The target was bacterioferritin, an iron-storage protein, from Eubacteriales. The site was a mostly helical surface with an adjoining loop, mixing hydrophobic, amide and acidic side chains.

Target sequence: MKGNPKLIETLNALLADELAAINQYIVHAEMCEDWGYAKLHDSFQQRSIQEMKHAEMLIGRILFLGGKPIVTELNNINIGSEVPKQLEFDLAAEEGAIKAYNDAIALAGEVGDNATRDILVQILNDEDRHMDELEELLDQIEQMTLPIFLTTQVG

Starting design, a 63-residue minibinder: QSAPKAMLRLAQAMVRRLERRIRRNDENNEDDQMLLRFFQRQADIWRPVVDRDDDDDDDDDDQ

Modelled complex:
Amino acid sequence: MKGNPKLIETLNALLADELAAINQYIVHAEMCEDWGYAKLHDSFQQRSIQEMKHAEMLIGRILFLGGKPIVTELNNINIGSEVPKQLEFDLAAEEGAIKAYNDAIALAGEVGDNATRDILVQILNDEDRHMDELEELLDQIEQMTLPIFLTTQVG
Amino acid sequence: QSAPKAMLRLAQAMVRRLERRIRRNDENNEDDQMLLRFFQRQADIWRPVVDRDDDDDDDDDDQ
Repeated sequence: MKGNPKLIETLNALLADELAAINQYIVHAEMCEDWGYAKLHDSFQQRSIQEMKHAEMLIGRILFLGGKPIVTELNNINIGSEVPKQLEFDLAAEEGAIKAYNDAIALAGEVGDNATRDILVQILNDEDRHMDELEELLDQIEQMTLPIFLTTQVG
Repeated sequence: QSAPKAMLRLAQAMVRRLERRIRRNDENNEDDQMLLRFFQRQADIWRPVVDRDDDDDDDDDDQ
């Protein structure tokens, strides 16, 4: 199928965001594992795996629309040297993703591609959940302090 | 726009860590296998880009 060129360009921009998120989240996961925070490791790793599933959905849709997936362009990756900064960077990535997916959903509707719109809404719902999870962790740090929070993250 | 060398190093480091983890884990590790395949593909993507960048000055020898 020959899809709308602007929509295909937008899907590739989202793919670049997803590829950046995969790498950012997995680096944070492995840093936490090295520090012995097994629960944080699991949380970051599972989020990265879900971003990999999002990338697969985007690739599949781009191919269906007759576009070429671009996998060698990534947006910036921000690595936190400490847990609170890691969570802040990941929260910022989720906030950016939510905005980008909302803009893409509007474009998909505008060009009359409701099947793409539905795919993007499914991904957006996952990003909302990721944001809620990250906000909860940051709230816990503020309420109990970082040292106490970290004791709850040891495996 | 990211530094290709950094991306290749990350992918290669993750492959090594995941291979070690898979060998040491007696339980089902489907997530680790998925991550391993992903970072193997990332290394395959970035390796040619890094090789081209490292040889850019030498590639001007095409006469």

The target's helices presented hydrophobic Leu19, Ile22, Ile26, Val27, Ile49 and Met52, polar Asn23, Gln45 and Gln46, and acidic Glu30, Glu33 and Asp34. Its loop added Val71, Thr72 and Leu74. All structures here were predicted, and every verdict on binding was computed from their interfaces, with nothing measured. Each variant mutated the binder that was best at the time, called the working design.

## Variant 1

Asp32Leu/Gln42Thr changed two polar residues in the binder's second helix. The starting design had no reliable placement on the target, so its contacts were unknown. The pair was predicted to be deleterious. The variant's placement was also uncertain, leaving no structural explanation.

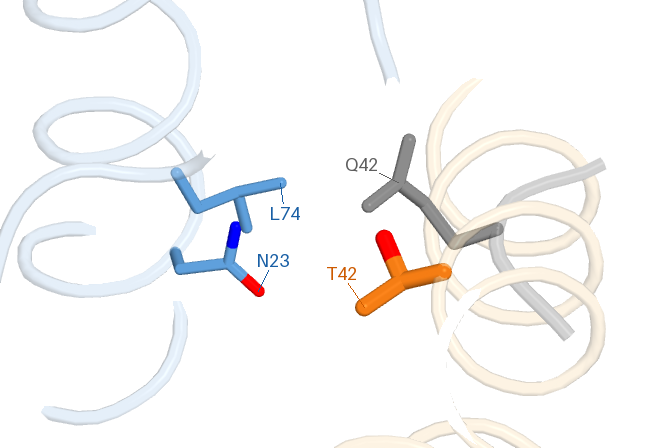
Gln42Thr with target Asn23 and Leu74, showing the old side chain in gray, the new one in orange and target residues in blue. Only one of the repeated predictions is pictured each time, with dashes for its possible hydrogen bonds; a bond that most other predictions lack is treated as absent in the text.

## Variant 2

Phe38Leu exchanged an aromatic ring in the second helix, with no known partners, for a smaller branched side chain. It was predicted to impair binding. No dependable complex emerged to show why.

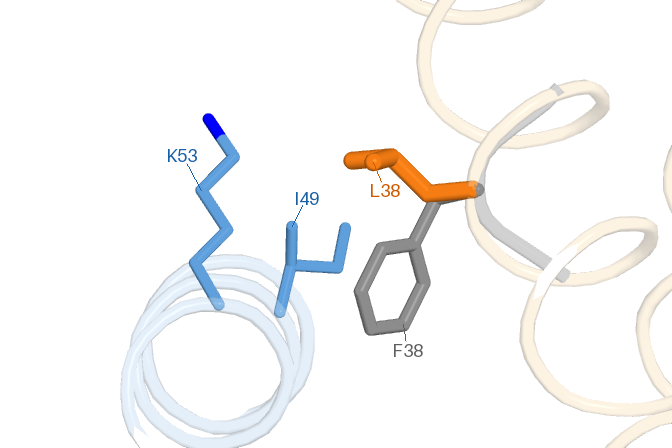
Phe38Leu with target Ile49 and Lys53, the old binder superimposed on the new pose.

## Variant 3

Gln1Asn/Arg21Leu shortened the binder's first residue and removed a positive charge from its first helix. Neither original residue had assignable contacts. The prediction was that this combination was damaging, and the binding mode remained unresolved.

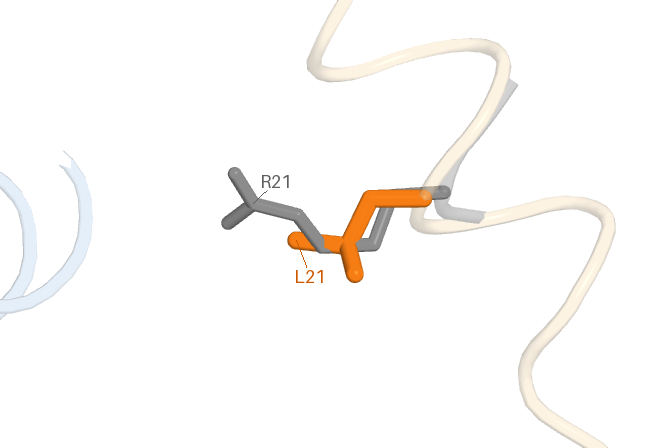
Arg21Leu, the old binder superimposed on the new pose, with no target residue near enough to draw.

## Variant 4

Arg21Phe put an aromatic ring in place of the same arginine, its partners still unknown. This was predicted to be deleterious. Without trustworthy contacts, no cause could be assigned, and the starting sequence remained the working design.

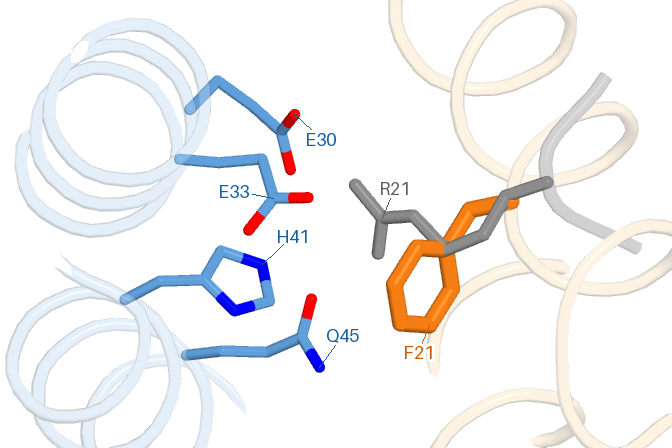
Arg21Phe with target Glu30, Glu33, His41 and Gln45.

## Variant 5

Leu35Val shortened a hydrophobic residue in the second helix whose contacts were undefined. It was predicted to improve binding greatly and became the working design.

The binder now adopted a well-defined position, with Val35 nestled against target Ile26, Gln45, Ile49 and Met52. Valine is one carbon smaller than leucine and branches closer to the backbone. It probably fitted this largely hydrophobic patch at a distance that let the rest of the helix settle onto the target.

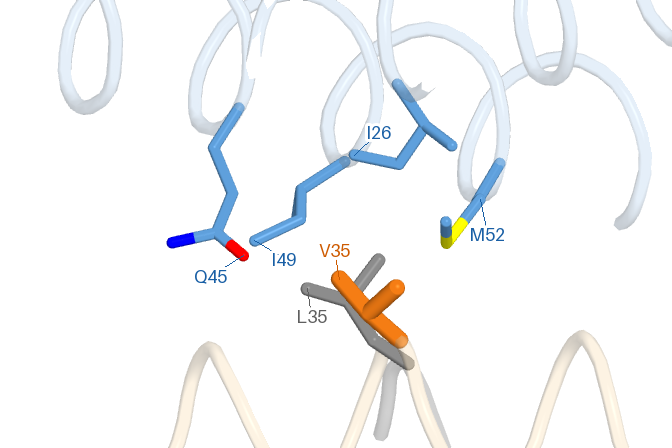
Leu35Val with target Ile26, Gln45, Ile49 and Met52.

## Variant 6

Arg21Glu reversed the charge of a residue that formed a salt bridge with target Glu30. The mutation was predicted to be strongly damaging, and the binder could no longer be placed reliably. A likely reason was repulsion between the new carboxylate and target Glu30 and Glu33.

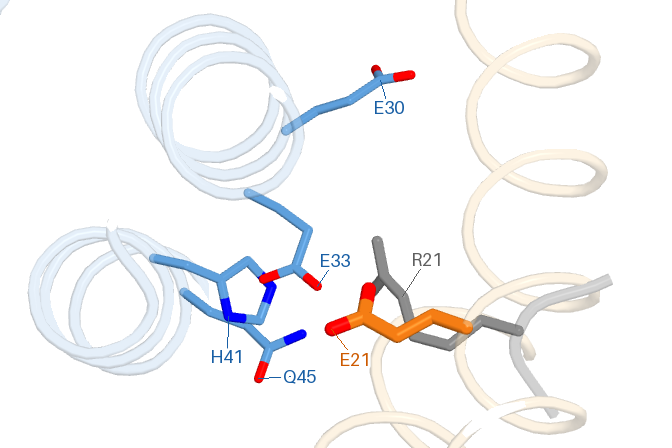
Arg21Glu with target Glu30, Glu33, His41 and Gln45.

## Variant 7

Arg17Glu/Asp31Tyr altered both helices. Binder Arg17 had formed salt bridges with target Glu30 and Asp34, also lying against Glu30 and hydrogen bonding to its backbone. Binder Asp31 had hydrogen bonded to target Gln46 and touched Ile49.

Together the mutations were predicted to impair binding severely, leaving no well-defined complex. An acid facing acids and a bulky ring replacing a short side chain were both plausible causes, but their effects could not be separated.

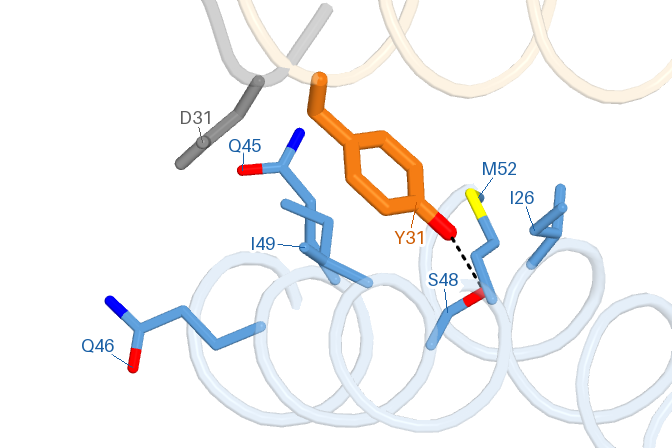
Asp31Tyr with target Ile26, Gln45, Gln46, Ser48, Ile49 and Met52.

## Variant 8

Arg17Tyr/Ile45Trp replaced the arginine paired with target Glu30 and Asp34, along with an isoleucine resting on target Val71. A strongly deleterious effect was predicted, and the binder's position became uncertain. Tyrosine could not supply the salt bridges, while tryptophan may have crowded the target's loop. Either or both could have been responsible.

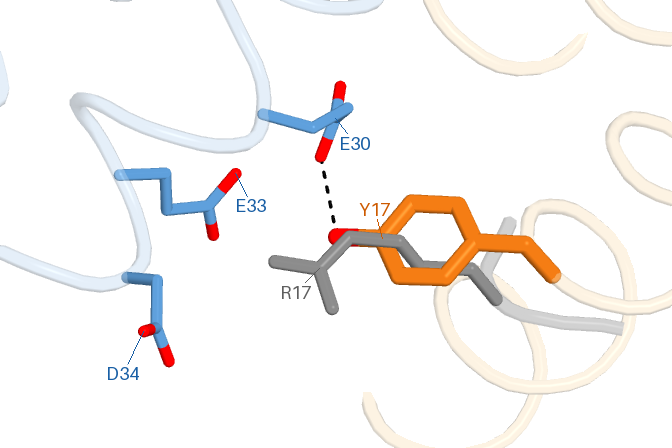
Arg17Tyr with target Glu30, Glu33 and Asp34.

## Variant 9

Asp31Gln lengthened and neutralized the residue that hydrogen bonded to target Gln46 and touched Ile49. It was predicted to be highly damaging.

Gln31 still touched both target residues but made no hydrogen bond, and binder Phe38 lost contact with target Leu19. That distant loss suggested that the longer side chain had shifted the seating of the second helix, with effects beyond the local bond.

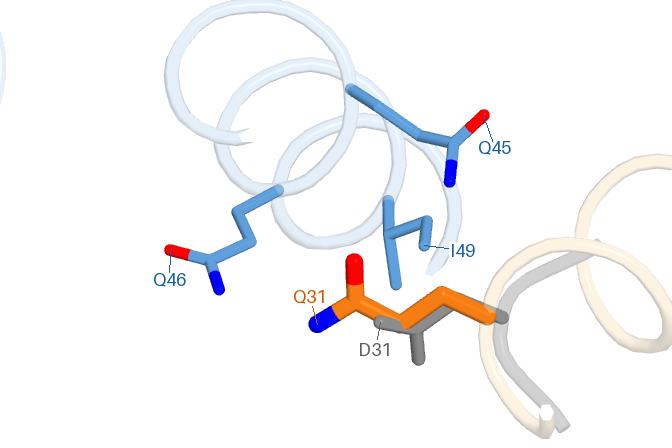
Asp31Gln with target Gln45, Gln46 and Ile49.

## Variant 10

Phe39Ile replaced a ring lying against target Ile26 with a branched aliphatic group. Binding was predicted to be impaired.

Ile39 still reached Ile26, but other contacts rearranged: target Asn23 touched binder Met7 instead of Leu10, and binder Phe38 gained contact with target Ile26. A flat aromatic ring may have filled this space better than isoleucine did.

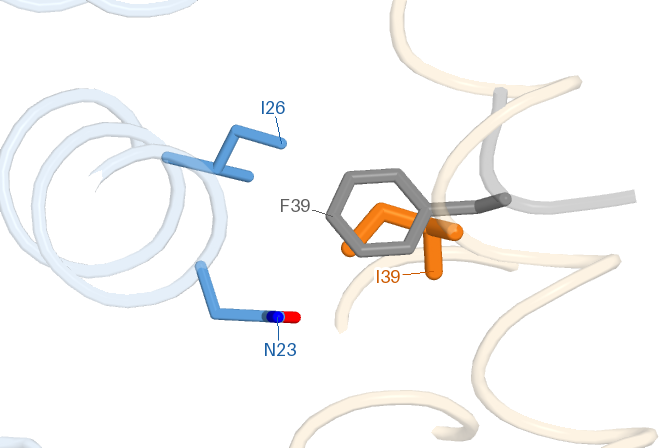
Phe39Ile with target Asn23 and Ile26.

## Variant 11

Leu10Gln introduced an amide where the first helix rested on target Asn23 and Val27. It was predicted to be neutral and was not kept.

Gln10 hydrogen bonded to Asn23, binder Met14 picked up target Val27, and binder Val35 lost target Met52. The new interactions may have roughly offset the lost packing.

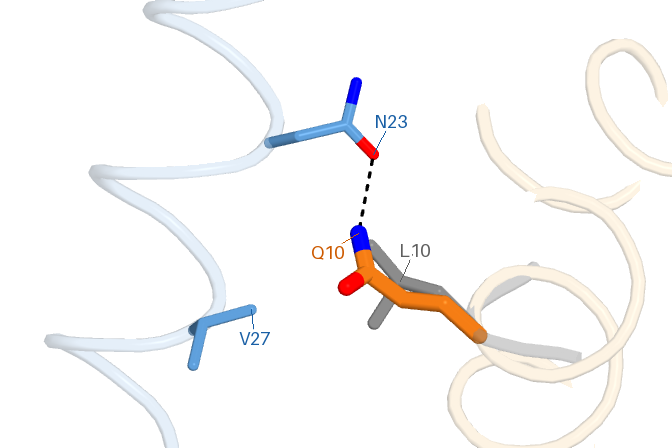
Leu10Gln with target Asn23 and Val27.

## Variant 12

Arg21Asn/Met34Leu changed the arginine bridging to target Glu30 and a methionine touching target Ile49. The pair was predicted to be severely deleterious, with no credible docking arrangement. Neither mutation was tested alone, so the loss of charge could not be distinguished from the change in hydrophobic shape.

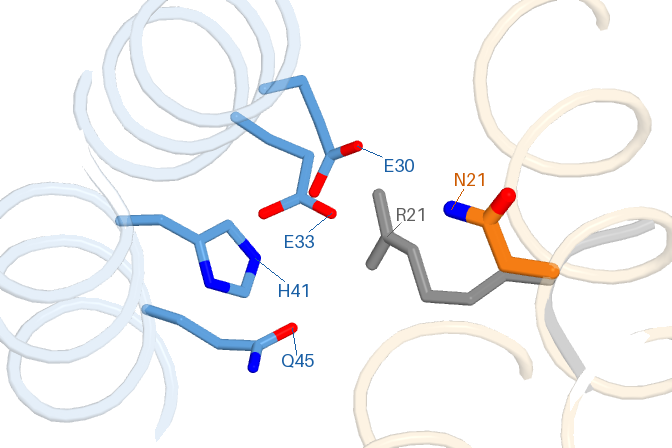
Arg21Asn with target Glu30, Glu33, His41 and Gln45, the variant superimposed on the earlier design's pose.

## Variant 13

Asp32Leu/Phe38Trp replaced an aspartate that only grazed target Gln45 and enlarged the ring seated against target Leu19, Ile22 and Met52. Predicted binding was sharply impaired, and the complex lost its definition. The indole may have been too large for that patch, although a contribution from Leu32 could not be excluded.

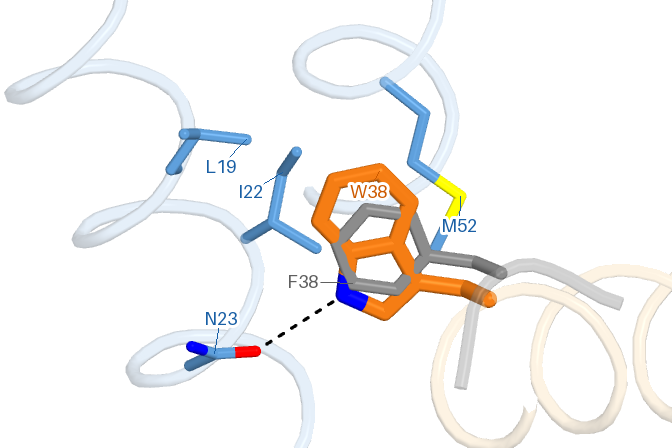
Phe38Trp with target Leu19, Ile22, Asn23 and Met52.

## Variant 14

Leu10Ile/Phe38Ile put a beta-branched residue in each helix. Binder Leu10 had touched target Asn23 and Val27, while Phe38 had covered target Leu19, Ile22 and Met52. The combination was predicted to be very damaging and gave no dependable placement. Both positions stayed hydrophobic, which pointed to side-chain shape or reach at one or both.

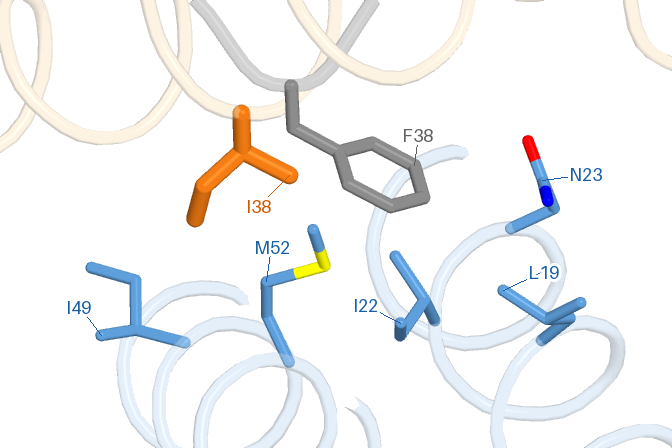
Phe38Ile with target Leu19, Ile22, Asn23, Ile49 and Met52.

## Variant 15

Met34Ile/Phe39Tyr changed second-helix residues that touched target Ile49 and Ile26, respectively. The pair was predicted to be beneficial, and both mutations joined Val35 in the working design.

Ile34 stayed against Ile49. Tyr39 retained the contact with Ile26 and added a hydrogen bond to target Asn23, while binder Asp31 lost its bond to target Gln46. Tyrosine's ability to pack and hydrogen bond at once offered a plausible explanation, but the less flexible Ile34 could also have contributed.

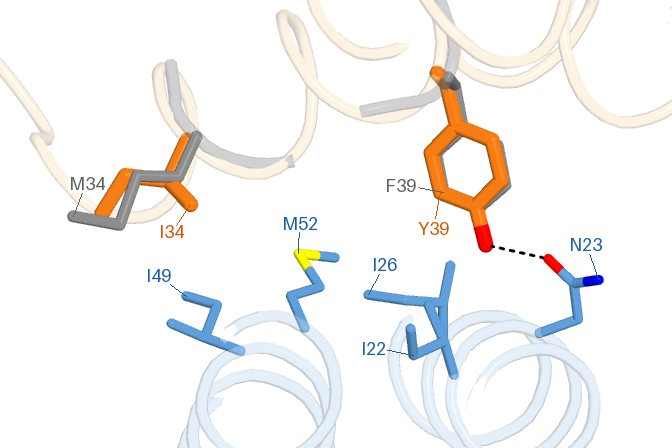
Met34Ile/Phe39Tyr with target Ile22, Asn23, Ile26, Ile49 and Met52.

## Variant 16

Met14Ile/Arg37Ala replaced a methionine lying on target Ile26 and Glu30 and an arginine with no consistent target partner. The changes were predicted to be tolerated without gain and were not carried forward.

Ile14 kept Ile26 but lost Glu30, and Ala37 likewise had no regular partner. Preserving the hydrophobic contact at position 14 may have been sufficient.

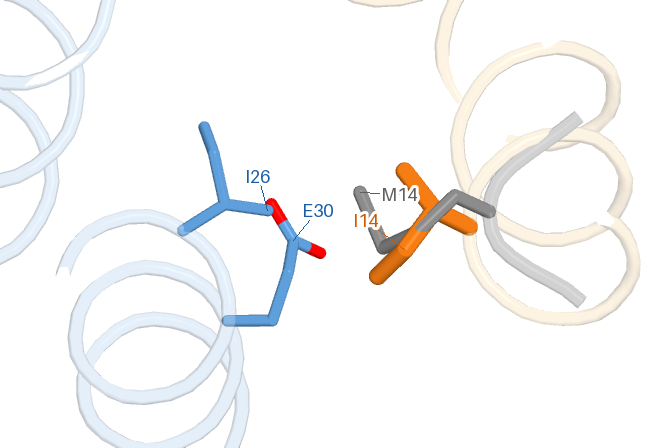
Met14Ile with target Ile26 and Glu30.

## Variant 17

Arg21Ala cut back the arginine that now both formed a salt bridge with target Glu30 and touched Glu33. The predicted effect was neutral, and the working design kept arginine.

Ala21 made no persistent target contact, so the salt bridge appeared dispensable in this background. This supported the idea that Arg21Glu had suffered from added repulsion, though that variant had lacked Ile34 and Tyr39.

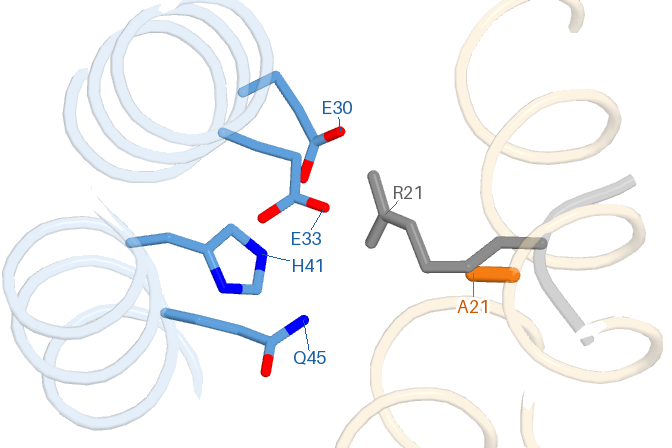
Arg21Ala with target Glu30, Glu33, His41 and Gln45.

## Variant 18

Met7Asn put a short amide in place of a methionine touching Leu74 in the target's loop. It was predicted to leave binding essentially unchanged and was not adopted. Asn7 only brushed target Asn23 and Leu74, suggesting that the methionine's packing had contributed little.

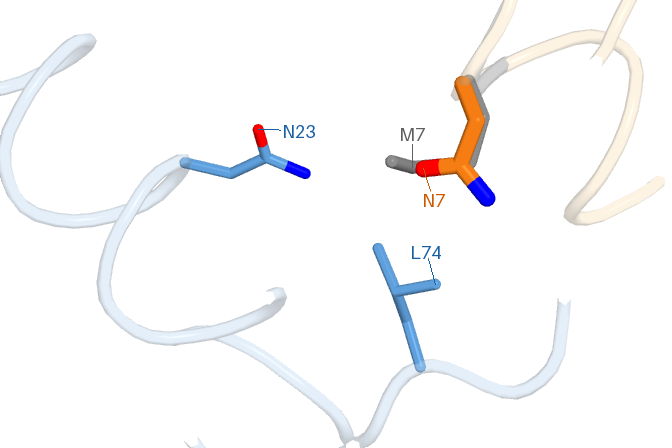
Met7Asn with target Asn23 and Leu74.

## Variant 19

Phe38Met substituted a flexible chain for the ring contacting target Leu19, Ile22 and Met52. It was predicted to be strongly deleterious.

Met38 retained only Met52, and binder Val35 lost its own contact with that target residue. Binder Asp31 regained its hydrogen bond to target Gln46, evidently without compensating. The phenyl ring probably supplied a breadth of hydrophobic surface that methionine could not match.

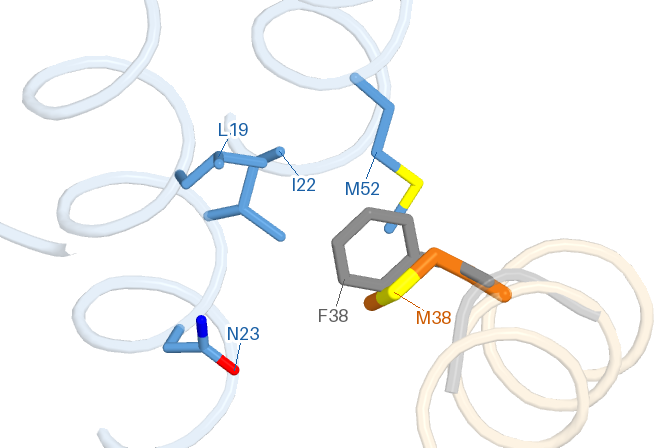
Phe38Met with target Leu19, Ile22, Asn23 and Met52.

## Final design

The best design was variant 15, carrying Met34Ile/Leu35Val/Phe39Tyr relative to the start. It was predicted to bind far better than the starting design, through a confidently modelled interface.

Final sequence: QSAPKAMLRLAQAMVRRLERRIRRNDENNEDDQIVLRFYQRQADIWRPVVDRDDDDDDDDDDQ

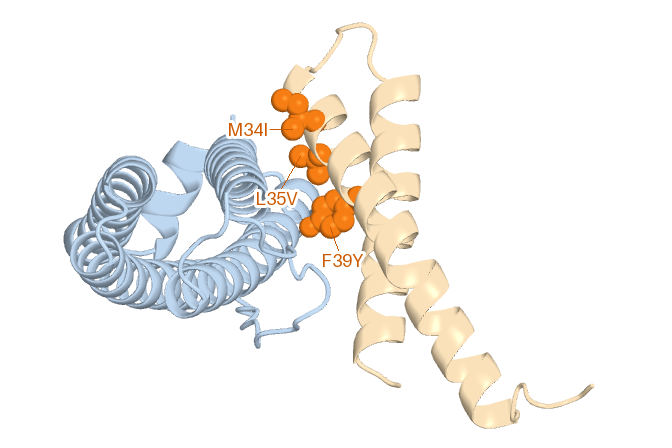
The final complex, with the target in pale blue, the binder in pale orange and the side chains changed by Met34Ile/Leu35Val/Phe39Tyr as orange spheres.

## What the target wants from a binder

The predictions favored a closely fitted hydrophobic face on the binder's second helix. Compact Val35 sat against target Ile26, Gln45, Ile49 and Met52, while Phe38 spanned target Leu19, Ile22 and Met52. An aromatic residue suited position 39, over target Ile26. The best combination had tyrosine there, hydrogen bonding to target Asn23, together with Ile34 against target Ile49. Aspartate was preferred to glutamine at position 31, even though its hydrogen bond to target Gln46 was not essential.

On the first helix, the favored design kept Arg17 opposite target Glu30 and Asp34, although that arginine was only ever changed alongside another residue. Individual variants suggested more freedom at binder positions 7, 10, 14 and 37, and position 21 accepted alanine. Binder Ile45 and Trp46 covered the target's loop and Asp32 hydrogen bonded to target Gln45, but their separate contributions were not established.

The predictions argued against glutamate at position 21, facing the acidic patch, and against leucine at 35, methionine at 38 or isoleucine at 39. Tryptophan and isoleucine at 38 also fared badly, though only tested in pairs. At the center of this site, predicted binding appeared to depend on the size and shape of each side chain as well as its hydrophobicity.